# Side-chain replacements in an antibody Fv against a Myxococcia nucleotidyltransferase domain

The starting design is an antibody Fv set against a largely helical face of its target, a polymerase beta nucleotidyltransferase domain-containing protein from Myxococcia.

Target: MDLPELERCLRETLHGFEDVRLALLFGSRAKGRAREGSDVDLAVDAPRAMLGAIGAKVSAAVGAEVDVVRLSEASIPLLRELIRDSLVVHEGTAGAGALWRSRTLALLETDGPWYDRMRDAWIASVARRGLTHGQ

Starting design: VH: QVQLVQSGAEVKKPGSSVKVSCKASGYGLYWFTFNWVRQAPGQGLEWIGQIDLLFGTTNYNAKFQGRVTITVDKSTTTAYMELSSLRSEDTAVYFCAGSESVNPIDYLPYWGQGTTVTVSS VL: DIQMTQSPSSLSASVGDRVTITCKASQDIRSKLAWYQQKPGKAPKFLIYYASSLDWGVPDRFSGSGSGTDFTLTISSLQPEDFATYFCQQYLSLPLTFGQGTKLEIK

Backbone model:
Amino acid sequence: MDLPELERCLRETLHGFEDVRLALLFGSRAKGRAREGSDVDLAVDAPRAMLGAIGAKVSAAVGAEVDVVRLSEASIPLLRELIRDSLVVHEGTAGAGALWRSRTLALLETDGPWYDRMRDAWIASVARRGLTHGQ
Amino acid sequence: QVQLVQSGAEVKKPGSSVKVSCKASGYGLYWFTFNWVRQAPGQGLEWIGQIDLLFGTTNYNAKFQGRVTITVDKSTTTAYMELSSLRSEDTAVYFCAGSESVNPIDYLPYWGQGTTVTVSS
Amino acid sequence: DIQMTQSPSSLSASVGDRVTITCKASQDIRSKLAWYQQKPGKAPKFLIYYASSLDWGVPDRFSGSGSGTDFTLTISSLQPEDFATYFCQQYLSLPLTFGQGTKLEIK
């Protein structure tokens, strides 16, 4: 299943999930690096109770394993990936993708630099201790 | 998943102000929006306003505009609602409630225990 | 502002009864309607989102239906713990608005 076919399939499948406010395709399939049998990665704004049902129905429709994460629980590195490389495959409310993007860019402006400083300090600490030292 | 814990009961005189706090704890609070909802004795629920944790963006019910100030402390994940020029009809239980959706206009899955504010002369 | 009107304002029922509570919006809110249960001295408990979807852990004797302006909450077989006040809430636009409540009492 190529990307245009996958996007169409996802949109058709998710259309029946009125409680899903936003769904983003990410990962290898969104980047155009997928191989046959690659997982389908979705990030969603939806009630937690729905994640299992979303995953099961999408997996049945696309014939692949589906990983579903909540947007409210995404890490800073994942949010950066979603901004850079994700595709909107469902909007339960008009403008949901734009609202999410605007708020996420703002979050990354405030918390992204702090995360980068902490990551860089950790990398520098590992380099001083050497690769054979357990961390 | 999210827990909301509010400050204790208040007794106030007419014309004074009250400030109620609501501390959020749990997972996935990036987009959390705090809402303040009050309930007068024997009455229904009335939305006062909201603030998002990320930017402190506020929206107020026009009925309270000019008397209410909602703020948030991002470092402690605590929201505050201050209501000024208190009258006897402001006697109510004040609830904080919220959602972790990226859309701040939402249903309210999480509720604090409520804070009783009594305004009496 | 979108006004939410519930009926009845109160009703009496027995354990095992089927109960229906209605909520009407002053304008089309699509399916952006939630239901809450509140017991005396407690905060509201969230039950239903998107008019008909049950929150996790809500017993399946609760159901919601409707879209547009007319909505219902149904309890198919009333249990002792279901005696409470029920509120609907629209979340299409700000200000968020609630119905005035329906008090469900034991007969």

Numbering runs sequentially along each chain. Binder residues are marked heavy or light, and unmarked residues belong to the target. Heavy CDR-H1 and CDR-H2 lie around R103 and L107, CDR-H3 reaches R21, D45 and R70, and the light chain covers E18, D19 and P47.

All structures here are computed, and every statement about binding is a prediction from a modelled interface, not a measurement. Each candidate is compared with the working design, the best one so far.

## Heavy E100G + P104N

In CDR-H3, heavy E100 forms a salt bridge with R70 and rests on S72, though close to the like-charged E73. Heavy P104 grazes L99 and R103. The candidate is a poorer predicted binder, with no reliable pose. Losing the bridge and loosening the loop could both contribute.

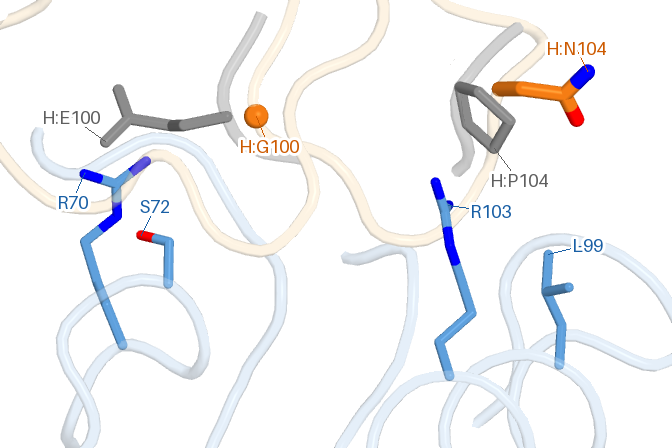
Heavy E100G + P104N near R70, S72, L99 and R103, with old side chains gray, new ones orange and target residues blue. Throughout, dashed lines are the polar contacts of just the one model drawn; the text follows the consensus of the predictions, so the two can differ.

## Heavy D106F + light Y50G

Heavy D106 pairs with R21, and light Y50 in CDR-L2 lies against E18 and D19. By the model, this pair is less likely to bind. Its placement is uncertain, but phenylalanine cannot supply the charge, nor glycine the packing surface.

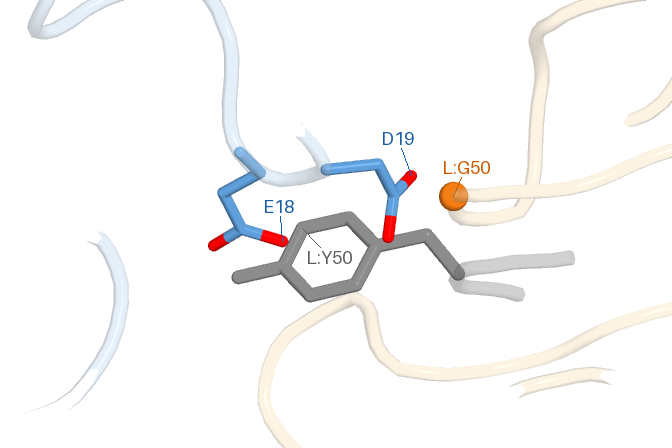
Light Y50G beside E18 and D19.

## Heavy W31N + S101H

Heavy W31 in CDR-H1 touches L71, S72, L79, W100, R103, T104 and L107. Heavy S101 hydrogen-bonds to R21 and D45. The candidate underperforms badly in silico and finds no dependable pose. Asparagine may be too polar for this mostly hydrophobic patch, or histidine too large for the serine's site.

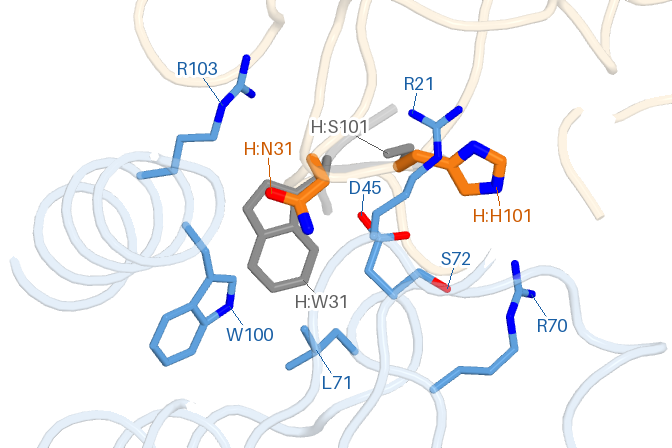
Heavy W31N + S101H among R21, D45, L71, W100 and R103.

## Heavy E100M + S101T

These replacements alter the neighbours that engage R70 (heavy E100) and R21 and D45 (heavy S101). Together they are predicted to be very damaging, leaving the pose unresolved. Methionine lacks the charge, while threonine keeps a hydroxyl but adds a branch that may crowd it.

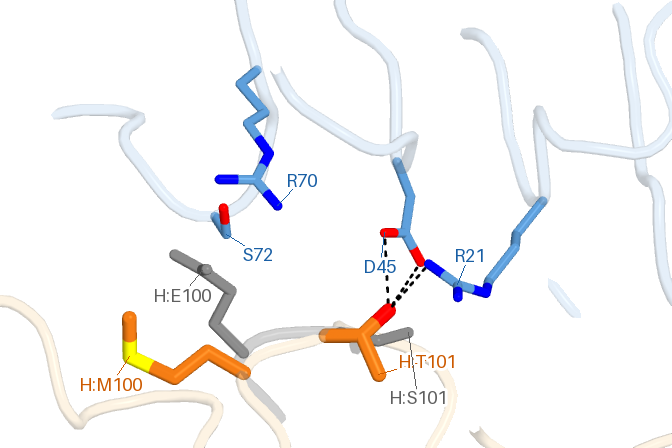
Heavy E100M + S101T with R21, D45, R70 and S72.

## Heavy D106S + light Y49S

Heavy D106 is the salt-bridge partner of R21, and framework residue light Y49 sits on D19 and P47. The model rates binding less likely and cannot place the Fv securely. Serine probably replaces neither the charge nor the broad ring.

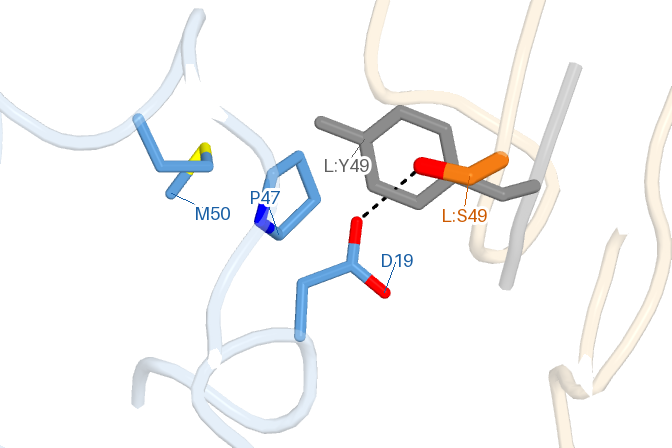
Light Y49S near D19, P47 and M50.

## Heavy D52T + light Y49K

Heavy D52 in CDR-H2 makes a salt bridge with R103, while light Y49 covers D19 and P47. This candidate underperforms in silico, without a trustworthy pose. Lysine might pair with D19, but any such gain seems not to repay the lost ring and bridge.

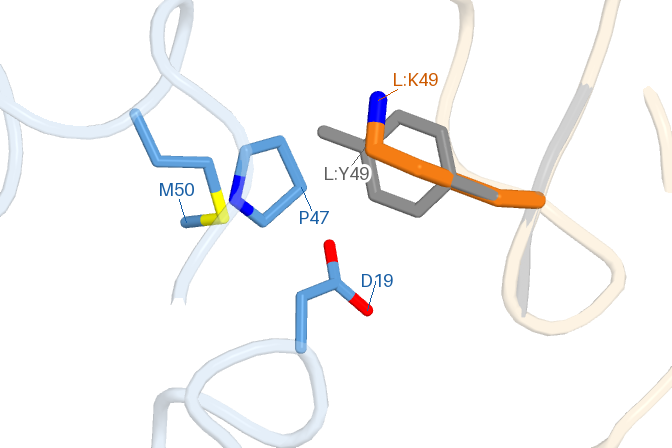
Light Y49K, laid onto the earlier design's pose, near D19, P47 and M50.

## Heavy S101H + light Y49D

Heavy S101 bonds to R21 and D45, and light Y49 contacts D19 and P47. The result is a much poorer predicted binder with no settled placement. Aspartate could repel D19, and the recurrence of heavy S101H in large losses casts suspicion on histidine without isolating it.

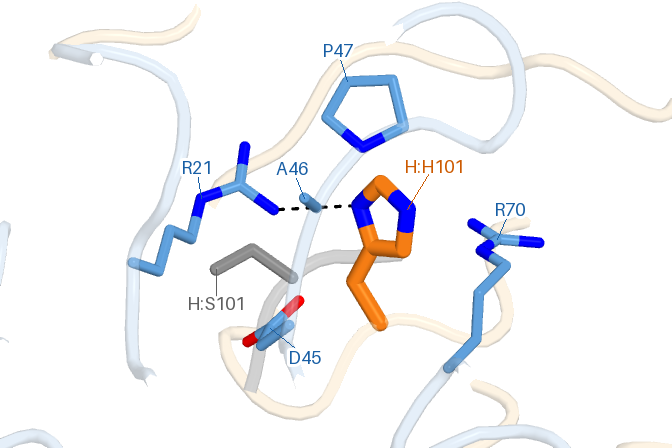
Heavy S101H among R21, D45, A46, P47 and R70.

## Heavy D106M + light Y50R

Heavy D106 offsets the charge of R21, and light Y50 leans on E18 and D19. The change is predicted to be severely damaging, and no clear pose emerges. Arginine looks complementary to those acids, but apparently cannot make up for removing both ring and salt bridge.

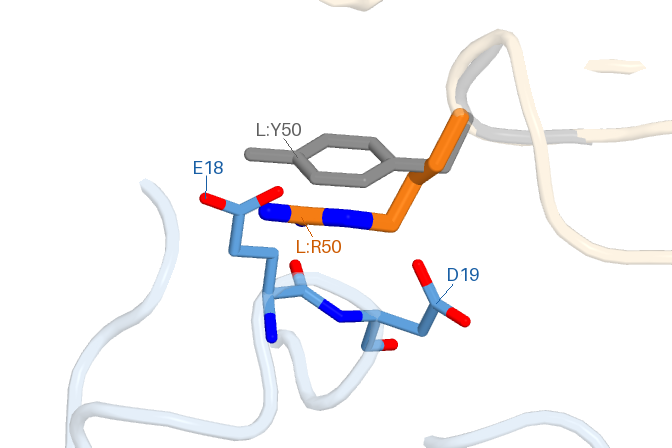
Light Y50R, laid onto the earlier design's pose, beside E18 and D19.

## Heavy Y107T + light Y50R

Heavy Y107 lies against R21 and hydrogen-bonds to it, while light Y50 meets E18 and D19. By the model, the candidate is less likely to bind, and its pose is doubtful. Threonine is probably too short to reach R21, and both aromatic surfaces are gone. The starting sequence remains the working design.

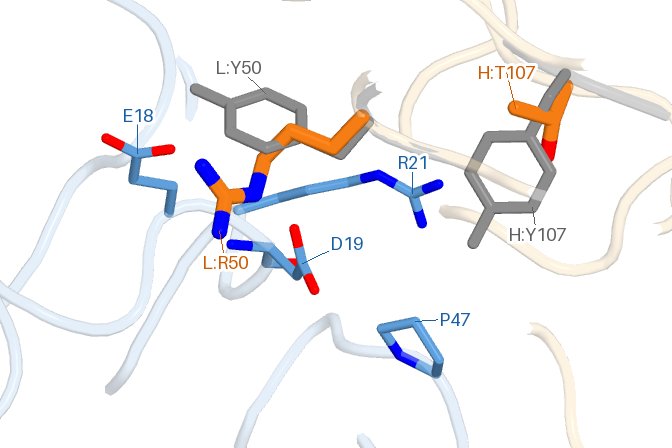
Heavy Y107T + light Y50R, laid onto the earlier design's pose, with E18, D19, R21 and P47.

## Heavy F34A + N103D

Heavy F34 in CDR-H1 has no stable target contact, and heavy N103 in CDR-H3 only brushes D45 and L99. The candidate outperforms in silico and becomes the working design.

Heavy D103 now touches T93 and hydrogen-bonds to it, while heavy A34 still makes no lasting contact. Light K32 loses its bond to T93, and heavy V102 its backbone bond to R103. The carboxylate may be a better partner for T93, but the smaller heavy A34 could also reposition the loops, so credit stays with the pair.

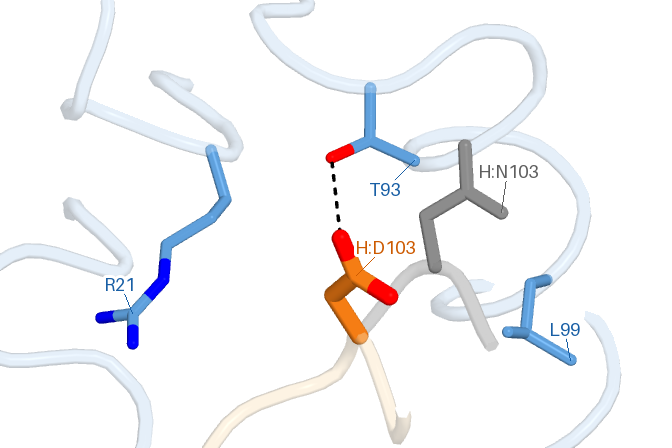
Heavy N103D near R21, T93 and L99.

## Heavy S99P + light S53N

In the working design, neither heavy S99 nor light S53 touches the target consistently. Replacing them makes binding far less likely, by the model, and leaves no credible pose. Contacts do not explain this, although proline might distort the base of CDR-H3.

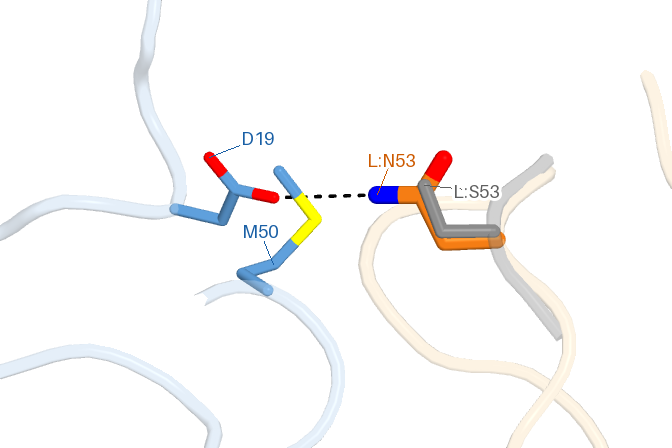
Light S53N near D19 and M50.

## Heavy F55L + V102Y

Heavy F55 rests on R103 and A106. Heavy V102 contacts D45 and W100, and its backbone bonds to D45. The pair is predicted to be damaging.

The pose shifts. Heavy L55 keeps only A106, while heavy Y102 spreads over D45, L99, W100 and R103, bonding to D45 and R103. Light Y50 switches its hydrogen bond from E18 to R21, heavy S101 loses its bond to D45, and heavy Y107 no longer rests on R21. The larger ring may win its contacts at its neighbours' expense.

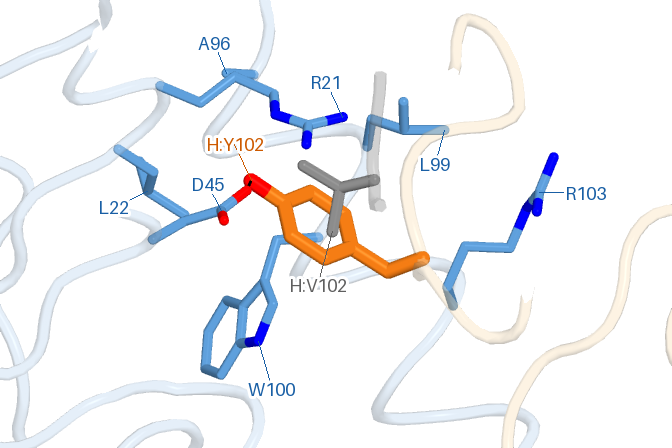
Heavy V102Y among D45, A96, L99, W100 and R103.

## Heavy G28D + Y30W

In CDR-H1, heavy G28 makes a backbone-to-backbone hydrogen bond with S72, and heavy Y30 lies against L79, L107 and Y115. The candidate underperforms greatly in silico, with no reliable placement. Added bulk may obstruct this close approach, and aspartate could clash in charge with E73.

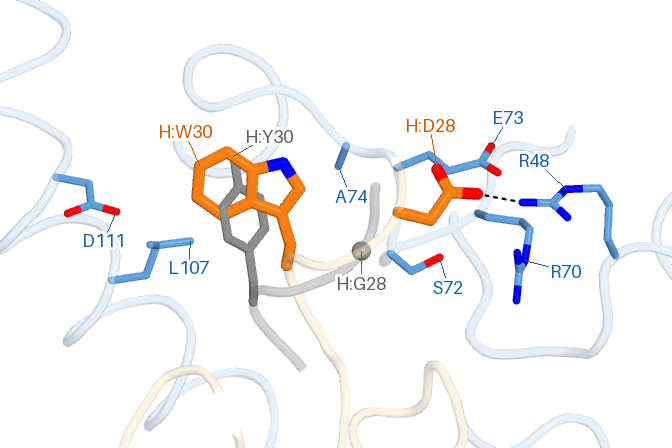
Heavy G28D + Y30W with S72, E73, L107 and D111.

## Heavy L53H + light Y50H

Heavy L53 in CDR-H2 has no persistent contact. Light Y50 lies on E18 and D19 and now hydrogen-bonds to E18. This is a far poorer predicted binder, and its pose is undetermined. Histidine may lack the reach of tyrosine, though an indirect effect of heavy L53H is also possible.

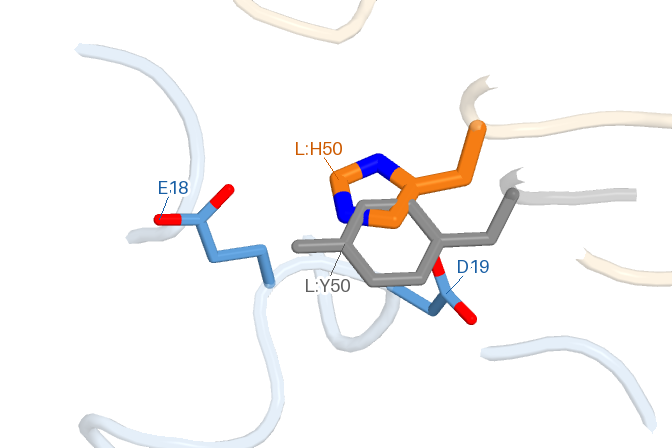
Light Y50H beside E18 and D19.

## Heavy W31L + light R30G

Heavy W31 now spans L71, S72, L79, W100 and R103, whereas light R30 in CDR-L1 has no steady partner. These replacements are predicted to be strongly advantageous, and both are carried forward.

Heavy L31 touches only L71 and S72, and light G30 makes no stable contact. Heavy Y30 gains a backbone hydrogen bond to R103, while packing of heavy V102 on D45 and heavy Y107 on R21 is lost. Leucine, smaller but still hydrophobic, may let heavy Y30 settle into the patch that tryptophan covered. A contribution from light R30G cannot be excluded.

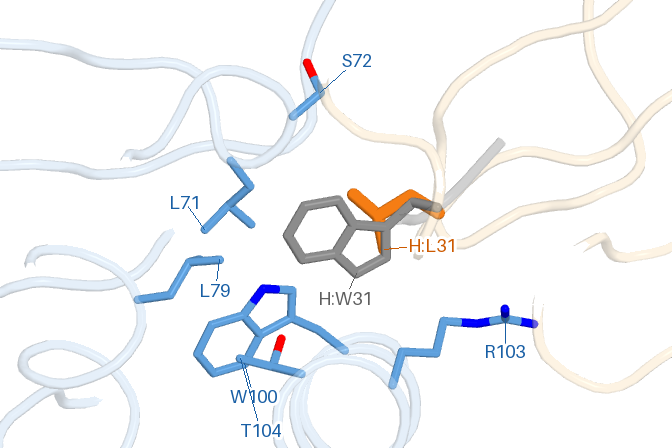
Heavy W31L with L71, S72, L79, W100, R103 and T104.

## Heavy Y30T + S101R

Heavy Y30 now nestles against L79, R103, T104 and L107, with hydrogen bonds to W100, R103 and the L71 backbone. Heavy S101 bonds to R21 and D45. The model finds this candidate much less likely to bind.

In a shifted pose, heavy T30 retains only L107. Heavy R101 forms salt bridges with D19 and D45 but sits near the positive R21. Heavy Y27 leaves W122, and heavy D103 loses its bond to T93. The new bridges probably cannot offset the vacated patch and the crowding.

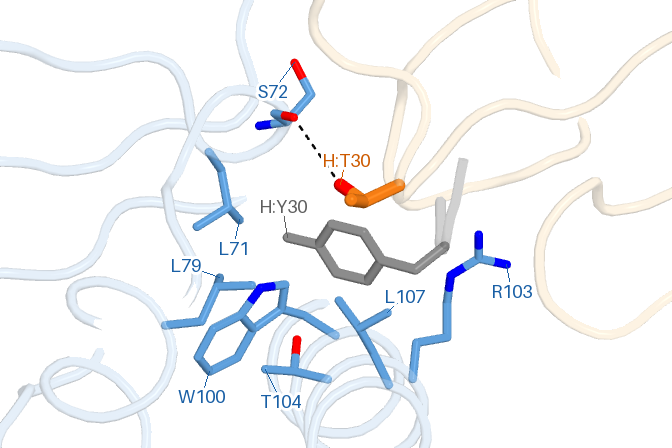
Heavy Y30T with L71, L79, W100, R103, T104 and L107.

## What the predictions favor

The best design carries heavy W31L + F34A + N103D and light R30G. It is a far better predicted binder than the start, with a confidently modelled interface.

Final design: VH: QVQLVQSGAEVKKPGSSVKVSCKASGYGLYLFTANWVRQAPGQGLEWIGQIDLLFGTTNYNAKFQGRVTITVDKSTTTAYMELSSLRSEDTAVYFCAGSESVDPIDYLPYWGQGTTVTVSS VL: DIQMTQSPSSLSASVGDRVTITCKASQDIGSKLAWYQQKPGKAPKFLIYYASSLDWGVPDRFSGSGSGTDFTLTISSLQPEDFATYFCQQYLSLPLTFGQGTKLEIK

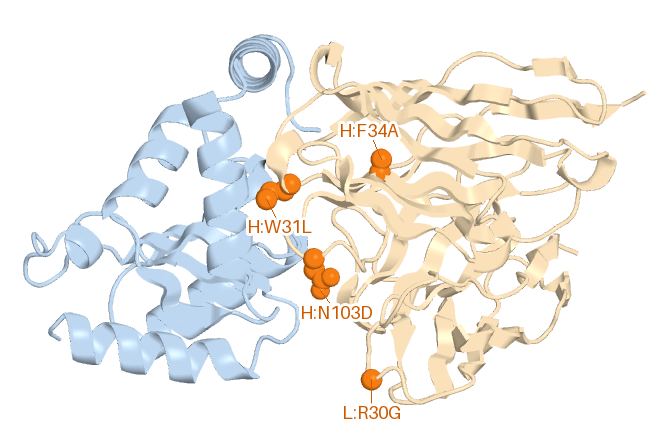
The whole final complex, with the target pale blue, the binder pale orange and side chains that differ from the start as orange spheres.

Because all replacements came in pairs, preferences at single positions are inferences. On the helical patch around L79, W100 and L107, the predictions favor tyrosine at heavy 30 beside a modest hydrophobic residue at heavy 31, with heavy G28 close to S72. They favor acids facing the target's arginines: heavy D52 for R103, heavy E100 for R70 and heavy D106 for R21. Heavy D103 supplies a hydrogen-bond acceptor for T93. Small side chains suit heavy 101 and 102, and rings suit heavy 55 and light 49 and 50.

The predictions argue against enlarging heavy S101, removing those acids, putting proline at the base of CDR-H3, or trading the light-chain tyrosines for charged or small residues.